# A nanobody against the strand edge of an Ig-like domain

An exposed strand edge poses a double chemical problem: its backbone needs hydrogen-bond partners, while the nonpolar side chains around it need shelter from water. On this Ig-like domain-containing protein from Microgastrinae, the site also included acidic groups. All structures and effects described here came from computational prediction of the interface, not from measurement.

Target: MITAPVITDFVGSMLVSQDSTVVLPCLAQGEPKPKIIWQSFNGTITHKMNPRYEILSNGDLLISSLKWEDMGGYICIARSKLGEDRQSTFIYPVQNSRLT

Starting nanobody: QVQLVETGGGLVQTGGSLRLSCKASGRNASGYDMGWFRQAPGKERDFVAKIDWSGSSTTYADSVKGRFTISRDNASNMVYLLMNNLKPEDTAVYYCAALVLRPVRSYTYVYELYWGQGTQVTVSS

Backbone model:
């Protein structure tokens, strides 16, 4: 009936073209339903702090117009009164495709 | 589950060449886009090159363009990285990666990365 948060869907590492929009999934289960928070290494991610970043209503993190500077780890925290679970996604930005 | 094993690393002189190999095994191993990354001591793992599942489309990091060539042989499930004109700054552990396209919910896709164990390349001056 009542269960601690568990993250059941996330991506460990992903390759993303610069200038694209990417969505980082974070699906959590638990009763009561966990709240989703995202952090970079230096703090909680909010749209006000960086308008290219948006936490969607389902808990996923959207990053628009991806830049080289977005390279790094992103921590999803699923939290409830019963505890929390954490998982990380690492983003590897690449330049758009070019023929060689 | 895809499993990746890299071979072909070693010590080479500046200006030299090496060819790295990656054996992919597991269900649908020939159907994935594949890539090479590298990690120098104290640095994050960096993109080097990728090749699509068919072998017809390749992408390279600017730092290796013109010197490195990625290729694949789908009959043997092998991916290769030919590294020419090697420089000391190419010294790193090189990782083969499978780029697995997966849906994120119902509205987008991402390339998830699955890694091999890595092979050391050391370029001496």
């Amino acid at each position: 009936m009542i269960t601690a948060p568990v993250i059941t869907d996330f991506v460990g590492s992903m390759l993303v073209s610069q200038d694209s929009t990417v969505v980082l999934p974070c699906l959590a289960q638990g009763e009561p339903k966990p709240k989703i928070i995202w952090q970079s290494f230096n703090g909680t991610i909010t749209h006000k702090m960086n308008p290219r970043y948006e936490i969607l209503s389902n808990g996923d993190l959207l990053i628009s117009s991806l830049k080289w500077e977005d390279m790094g780890g992103y921590i999803c925290i699923a939290r409830s009164k019963l505890g929390e679970d954490r998982q990380s996604t690492f983003i590897y930005p690449v330049q758009n495709s070019r023929l060689t | 589950q895809v499993q990746l094993v890299e071979t072909g690393g070693g010590l080479v002189q500046t200006g030299g060449s090496l060819r790295l190999s990656c054996k992919a095994s597991g269900r649908n191993a020939s159907g994935y886009d594949m890539g090479w990354f590298r990690q120098a001591p104290g640095k994050e793992r960096d993109f080097v090159a990728k090749i699509d599942w068919s072998g017809s489309s390749t992408t390279y990091a600017d730092s290796v363009k013109g010197r490195f060539t990625i290729s694949r042989d789908n009959a043997s499930n092998m991916v290769y990285l030919l590294m020419n004109n090697l420089k000391p700054e190419d010294t790193a552990v090189y990782y083969c990666a499978a780029l697995v396209l997966r849906p994120v919910r119902s509205y987008t896709y991402v390339y998830e990365l699955y890694w091999g164990q890595g092979t050391q390349v050391t370029v001496s001056s």

Numbering is sequential along each chain, not by an antibody scheme. In the starting model, the binder's CDR3 loop paired its backbone with target Ser13 and Leu15, while framework side chains covered target Leu15, Phe90, Tyr92 and Val94.

## CDR3 along the target strand

If the binder underwent Tyr107Asp + Tyr111Ile + Glu112Lys, the complex was predicted to form less readily. Binder Tyr107 had hydrogen-bonded to target Asn58 and Asp60, Tyr111 had paired with the target Leu15 backbone, and Glu112 had touched target Val11. An aspartate near Asp60 might be repelled, but the mutant had no reliable pose to inspect. The starting design remained the current lead.

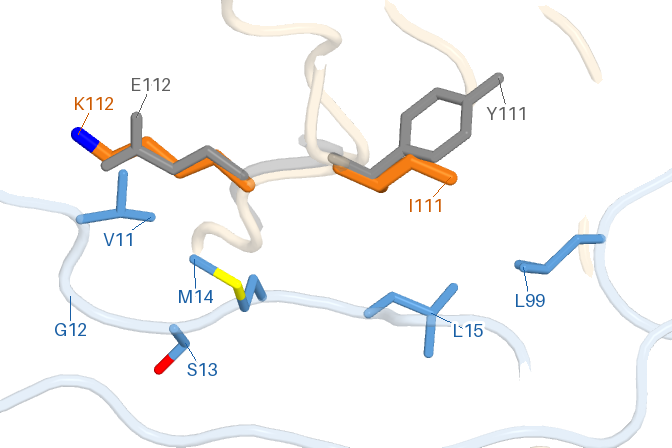
Tyr111Ile and Glu112Lys beside target Val11 to Leu15, with old side chains gray, new ones orange and target residues blue. Only one of the repeated predictions is pictured each time, with dashes for its possible hydrogen bonds; the text follows the consensus of the predictions, so the two can differ.

Looked at Arg105Phe + Tyr111Ile + Glu112Ile next. Predicted call: greatly reduced binding. Phenylalanine could not reproduce the salt bridge from binder Arg105 to target Asp60, although with three mutations and an uncertain placement, the cause stayed open.

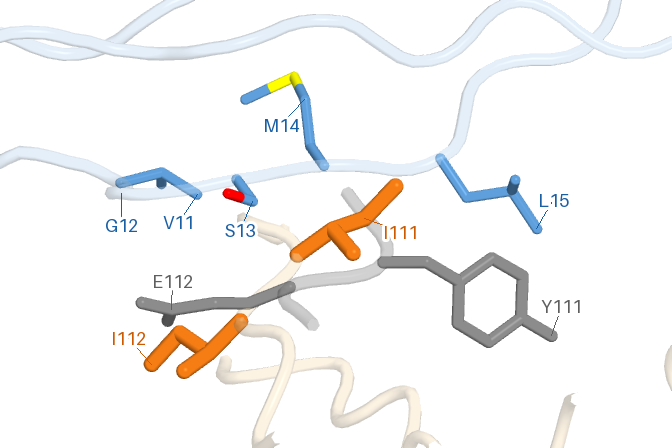
Tyr111Ile and Glu112Ile, laid onto the earlier pose, beside target Val11 to Leu15.

I called Arg102Val + Val110Trp + Tyr111Trp a heavy loser for predicted binding. Binder Arg102 had formed a salt bridge with target Asp9, and Val110 had rested against target Met14. No dependable complex emerged; lost charge and added bulk were both plausible reasons.

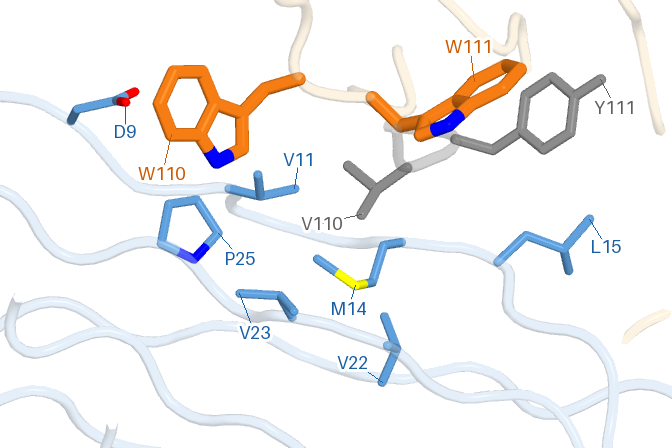
Val110Trp and Tyr111Trp, laid onto the earlier pose, near target Met14, Leu15 and Val23.

Upon Leu113Gly, the modelled complex formed far less readily. Binder Leu113 had shared a backbone hydrogen bond with target Ser13 and nestled among Ser13, Met14 and Tyr92. The mutant could not be placed reliably. Glycine can still make that bond, so lost side-chain packing or added flexibility was the likelier cause.

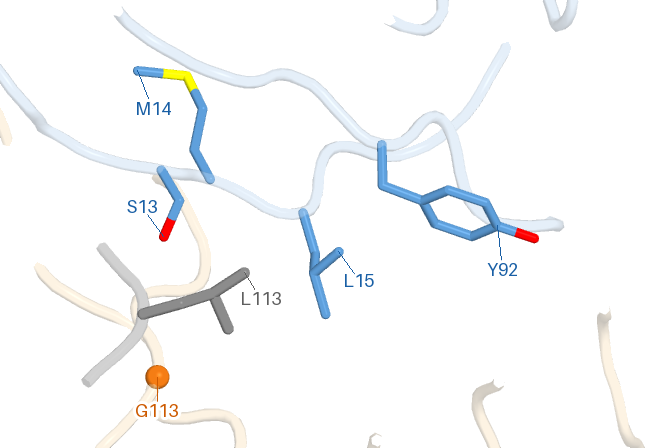
Leu113Gly among target Ser13, Met14, Leu15 and Tyr92.

Val104Tyr + Thr108Ile + Leu113Phe was strongly unfavorable for predicted binding. Binder Val104 had covered target Val23 and Pro25, with Thr108 also against Val23. All three replacements were larger, which suggested crowding, but there was no trustworthy pose to show where.

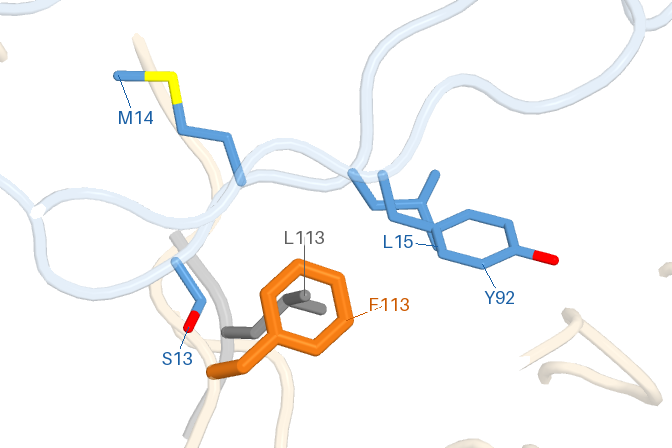
Leu113Phe among target Ser13, Met14, Leu15 and Tyr92.

## The middle of CDR3, near target Val23 and Asp9

If the binder underwent Tyr107Asn, the complex was expected to form about as readily. The tyrosine had lain against target Val23 and hydrogen-bonded to Asn58 and Asp60, whereas asparagine made no persistent contact. Those interactions apparently contributed little overall. The current lead kept its tyrosine.

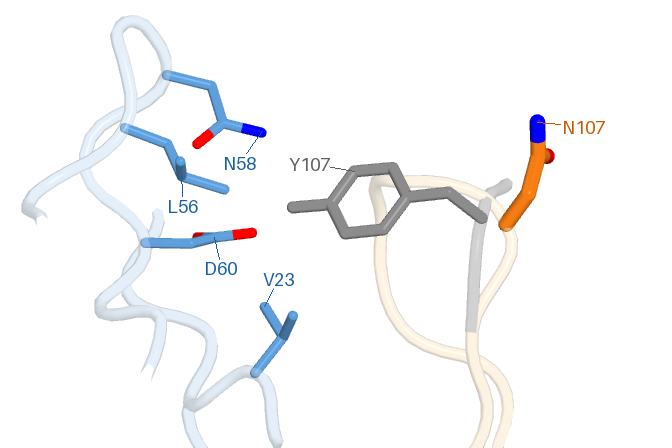
Tyr107Asn near target Val23, Asn58 and Asp60.

Looked at Val104Ile. Predicted call: enhanced binding. Isoleucine met the same target residues, Val23 and Pro25, and its extra carbon probably covered that nonpolar patch more fully. Binder Tyr107 lost its hydrogen bond to target Asp60, again suggesting that this bond was dispensable. This mutant became the current lead.

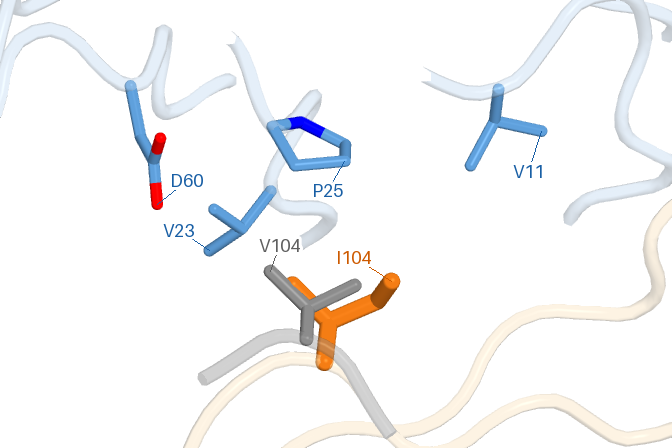
Val104Ile near target Val11, Val23 and Pro25.

I called Arg102Tyr a loser for predicted binding, by a wide margin. In the current lead, Arg102 had paired with target Asp9, hydrogen-bonded to the Phe10 backbone and leaned on Val11. The mutant's placement was uncertain. Tyrosine offers packing surface but no positive charge, so the missing salt bridge was a likely cause.

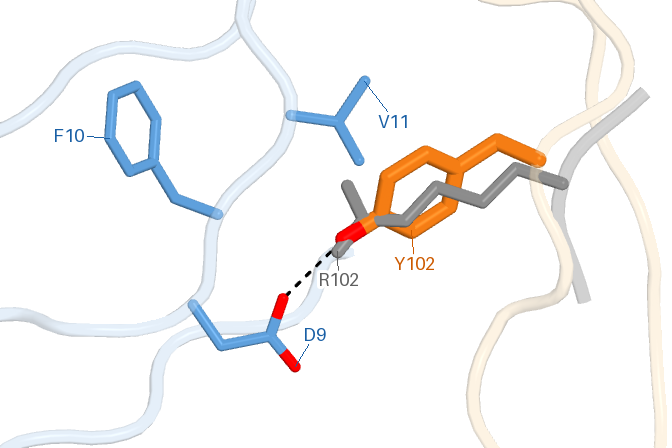
Arg102Tyr beside target Asp9, Phe10 and Val11.

## Around target Leu15 and Tyr92

Upon Leu113Ile, the modelled complex formed more readily. Isoleucine preserved the backbone bond to target Ser13 and the packing with Ser13, Met14 and Tyr92, and it also reached Leu15. Binder Tyr107 regained its bond to target Asp60. Beta-branched side chains favor strand geometry, which may have helped alongside the broader packing. The mutation joined Val104Ile in the current lead.

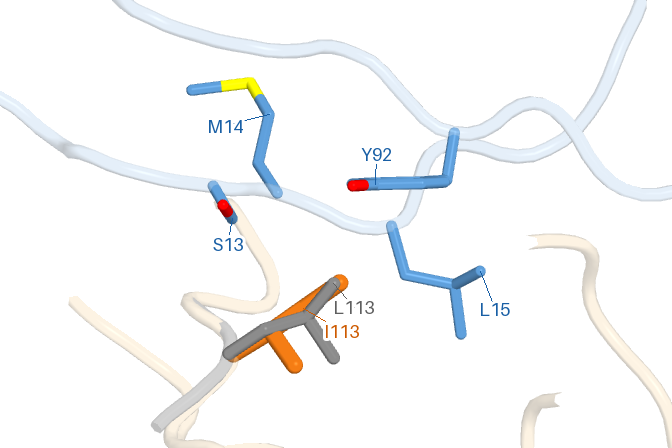
Leu113Ile among target Ser13, Met14, Leu15 and Tyr92.

Gly31Arg + Ser56Gly + Tyr111Arg was favorable for predicted binding. Binder positions 31 in CDR1 and 56 in CDR2 had no lasting target contact before or after. Arg111, like the tyrosine in the current lead, lay against target Leu15 and paired with its backbone. The contacts did not explain the gain, and no single mutation could be credited. All three were carried forward.

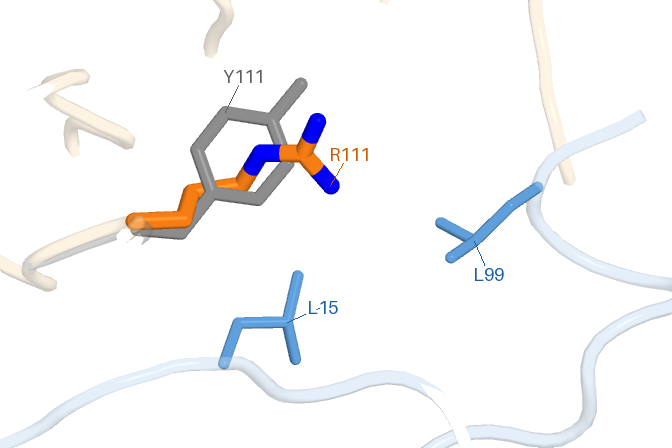
Tyr111Arg beside target Leu15 and Leu99.

If the binder underwent Val110Trp + Arg111Trp + Ile113Tyr, the complex was predicted to form far less readily. The replaced residues had lined target Ser13 to Leu15, with Ile113 also meeting Tyr92. Three bulky aromatics may have obstructed the backbone pairing, though no credible pose was available to confirm it.

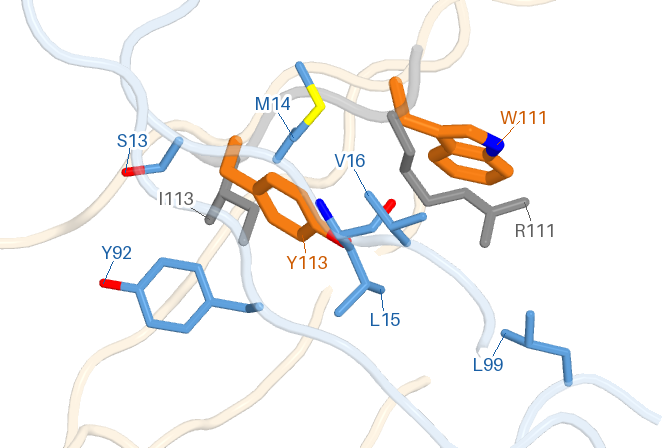
Arg111Trp and Ile113Tyr, laid onto the earlier pose, near target Ser13 to Val16 and Tyr92.

Looked at Ile113Gly. Predicted call: sharply reduced binding. Removing the side chain that had spanned target Met14, Leu15 and Tyr92 left the binder's position unresolved. As with Leu113Gly, the ability to make a backbone bond seemed insufficient without nonpolar support.

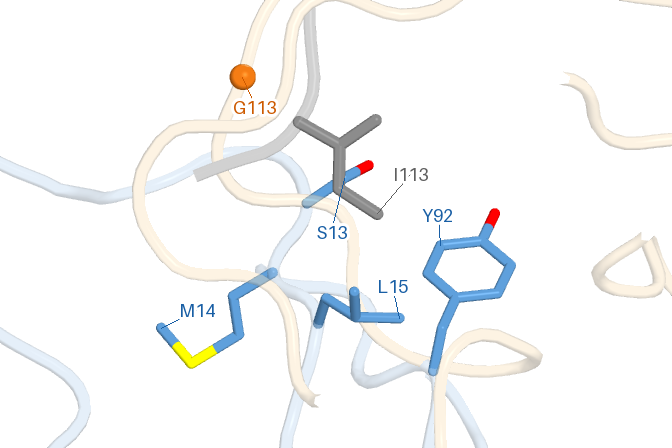
Ile113Gly, laid onto the earlier pose, among target Ser13, Met14, Leu15 and Tyr92.

## Target Asp60 and the strand edge

I called Arg105Gly a major loser for predicted binding. Binder Arg105 had formed a salt bridge with target Asp60, and the mutant gave no well-defined complex. This single mutation pointed to the value of the charge pair, although glycine could also have loosened the loop.

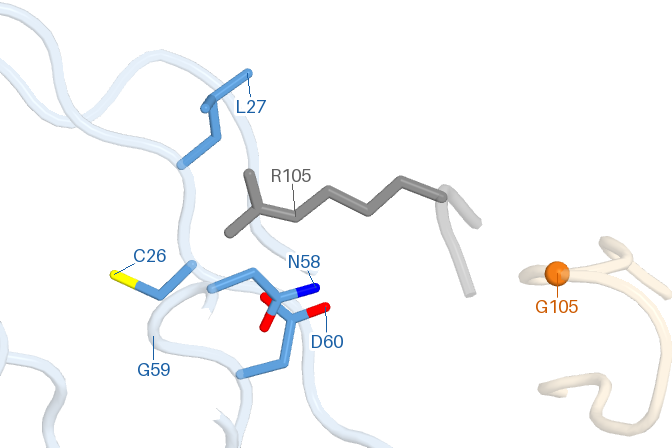
Arg105Gly, laid onto the earlier pose, near target Leu27, Asn58 and Asp60.

Upon Arg111Leu, the modelled complex formed much less readily. Binder Arg111 had offered target Leu15 a backbone bond and packing, both of which leucine could supply in principle, yet no reliable pose resulted. The contacts left this unexplained. A long side chain with a polar tip, as in arginine or tyrosine, may suit this position better.

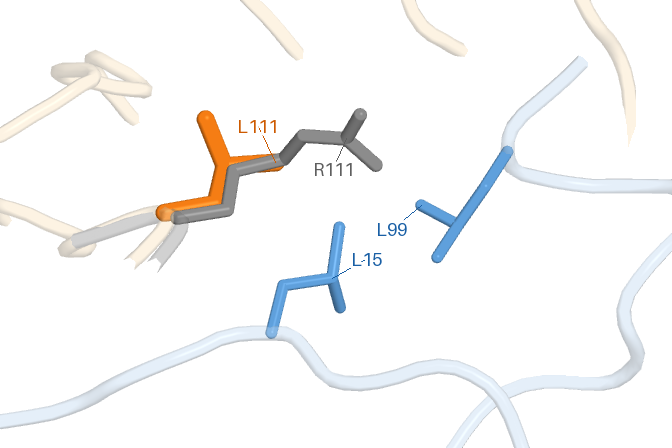
Arg111Leu beside target Leu15 and Leu99.

Ser106Arg + Glu112Asp + Ile113Leu was highly unfavorable for predicted binding. Binder Ser106 had made no regular contact, Glu112 had touched target Val11, and the mutant's arrangement was unclear. Leucine at 113 had supported a complex earlier, so that reversal seemed unlikely to explain everything. The shorter acid or the added arginine may have contributed.

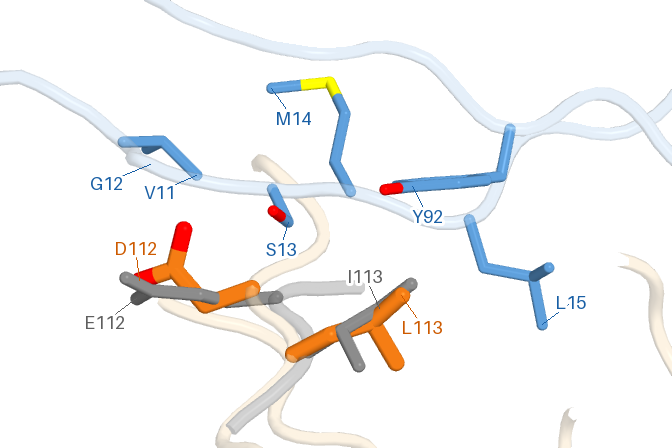
Glu112Asp and Ile113Leu, laid onto the earlier pose, near target Val11 to Leu15 and Tyr92.

If the binder underwent Arg102His + Arg105Phe + Glu112Leu, the complex was expected to form far less readily. The binder gave up the arginines that had paired with target Asp9 and Asp60, and it could not be positioned with confidence. This agreed with the single mutations at 102 and 105, while the effect of Glu112Leu remained unknown.

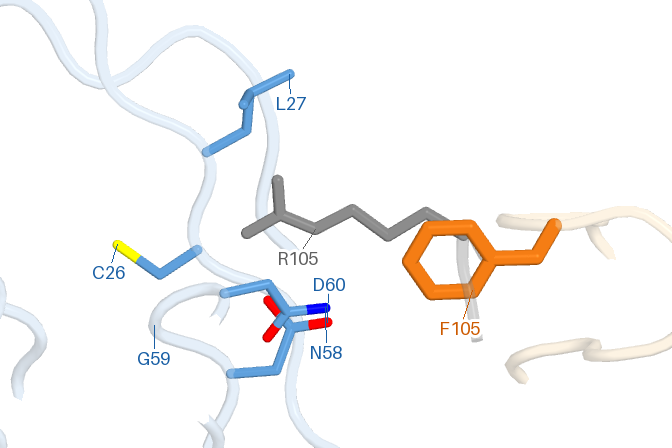
Arg105Phe, laid onto the earlier pose, near target Leu27, Asn58 and Asp60.

## The whole interface

The best design carried Gly31Arg + Ser56Gly + Val104Ile + Tyr111Arg + Leu113Ile. Its predicted binding was far better than that of the starting nanobody, with moderate confidence in the modelled interface.

Final nanobody: QVQLVETGGGLVQTGGSLRLSCKASGRNASRYDMGWFRQAPGKERDFVAKIDWSGGSTTYADSVKGRFTISRDNASNMVYLLMNNLKPEDTAVYYCAALVLRPIRSYTYVREIYWGQGTQVTVSS

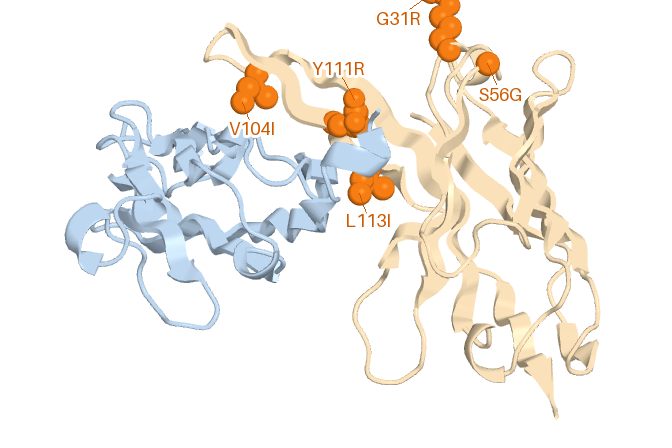
The final complex, with the target pale blue, the binder pale orange and side chains that differ from the start as orange spheres.

The predictions favored a binder that paired its backbone at 111 and 113 with target Leu15 and Ser13, with medium-sized aliphatic side chains covering the nonpolar surface. Isoleucine was the best residue tried both at 113, against target Met14, Leu15 and Tyr92, and at 104, over target Val23 and Pro25. Arginine was favored at 102 and 105, opposite target Asp9 and Asp60, and was much preferred to leucine at 111. Binder Tyr107 appeared replaceable, while the contacts from framework Phe37, Arg45, Phe47 and Trp115 went untested.

The predictions argued against glycine at 113, leucine at 111 and the loss of either salt bridge. Larger aromatics at 104, 110, 111 and 113, and replacements of Glu112, also fared poorly, but were tried only in combinations, so those warnings were less certain.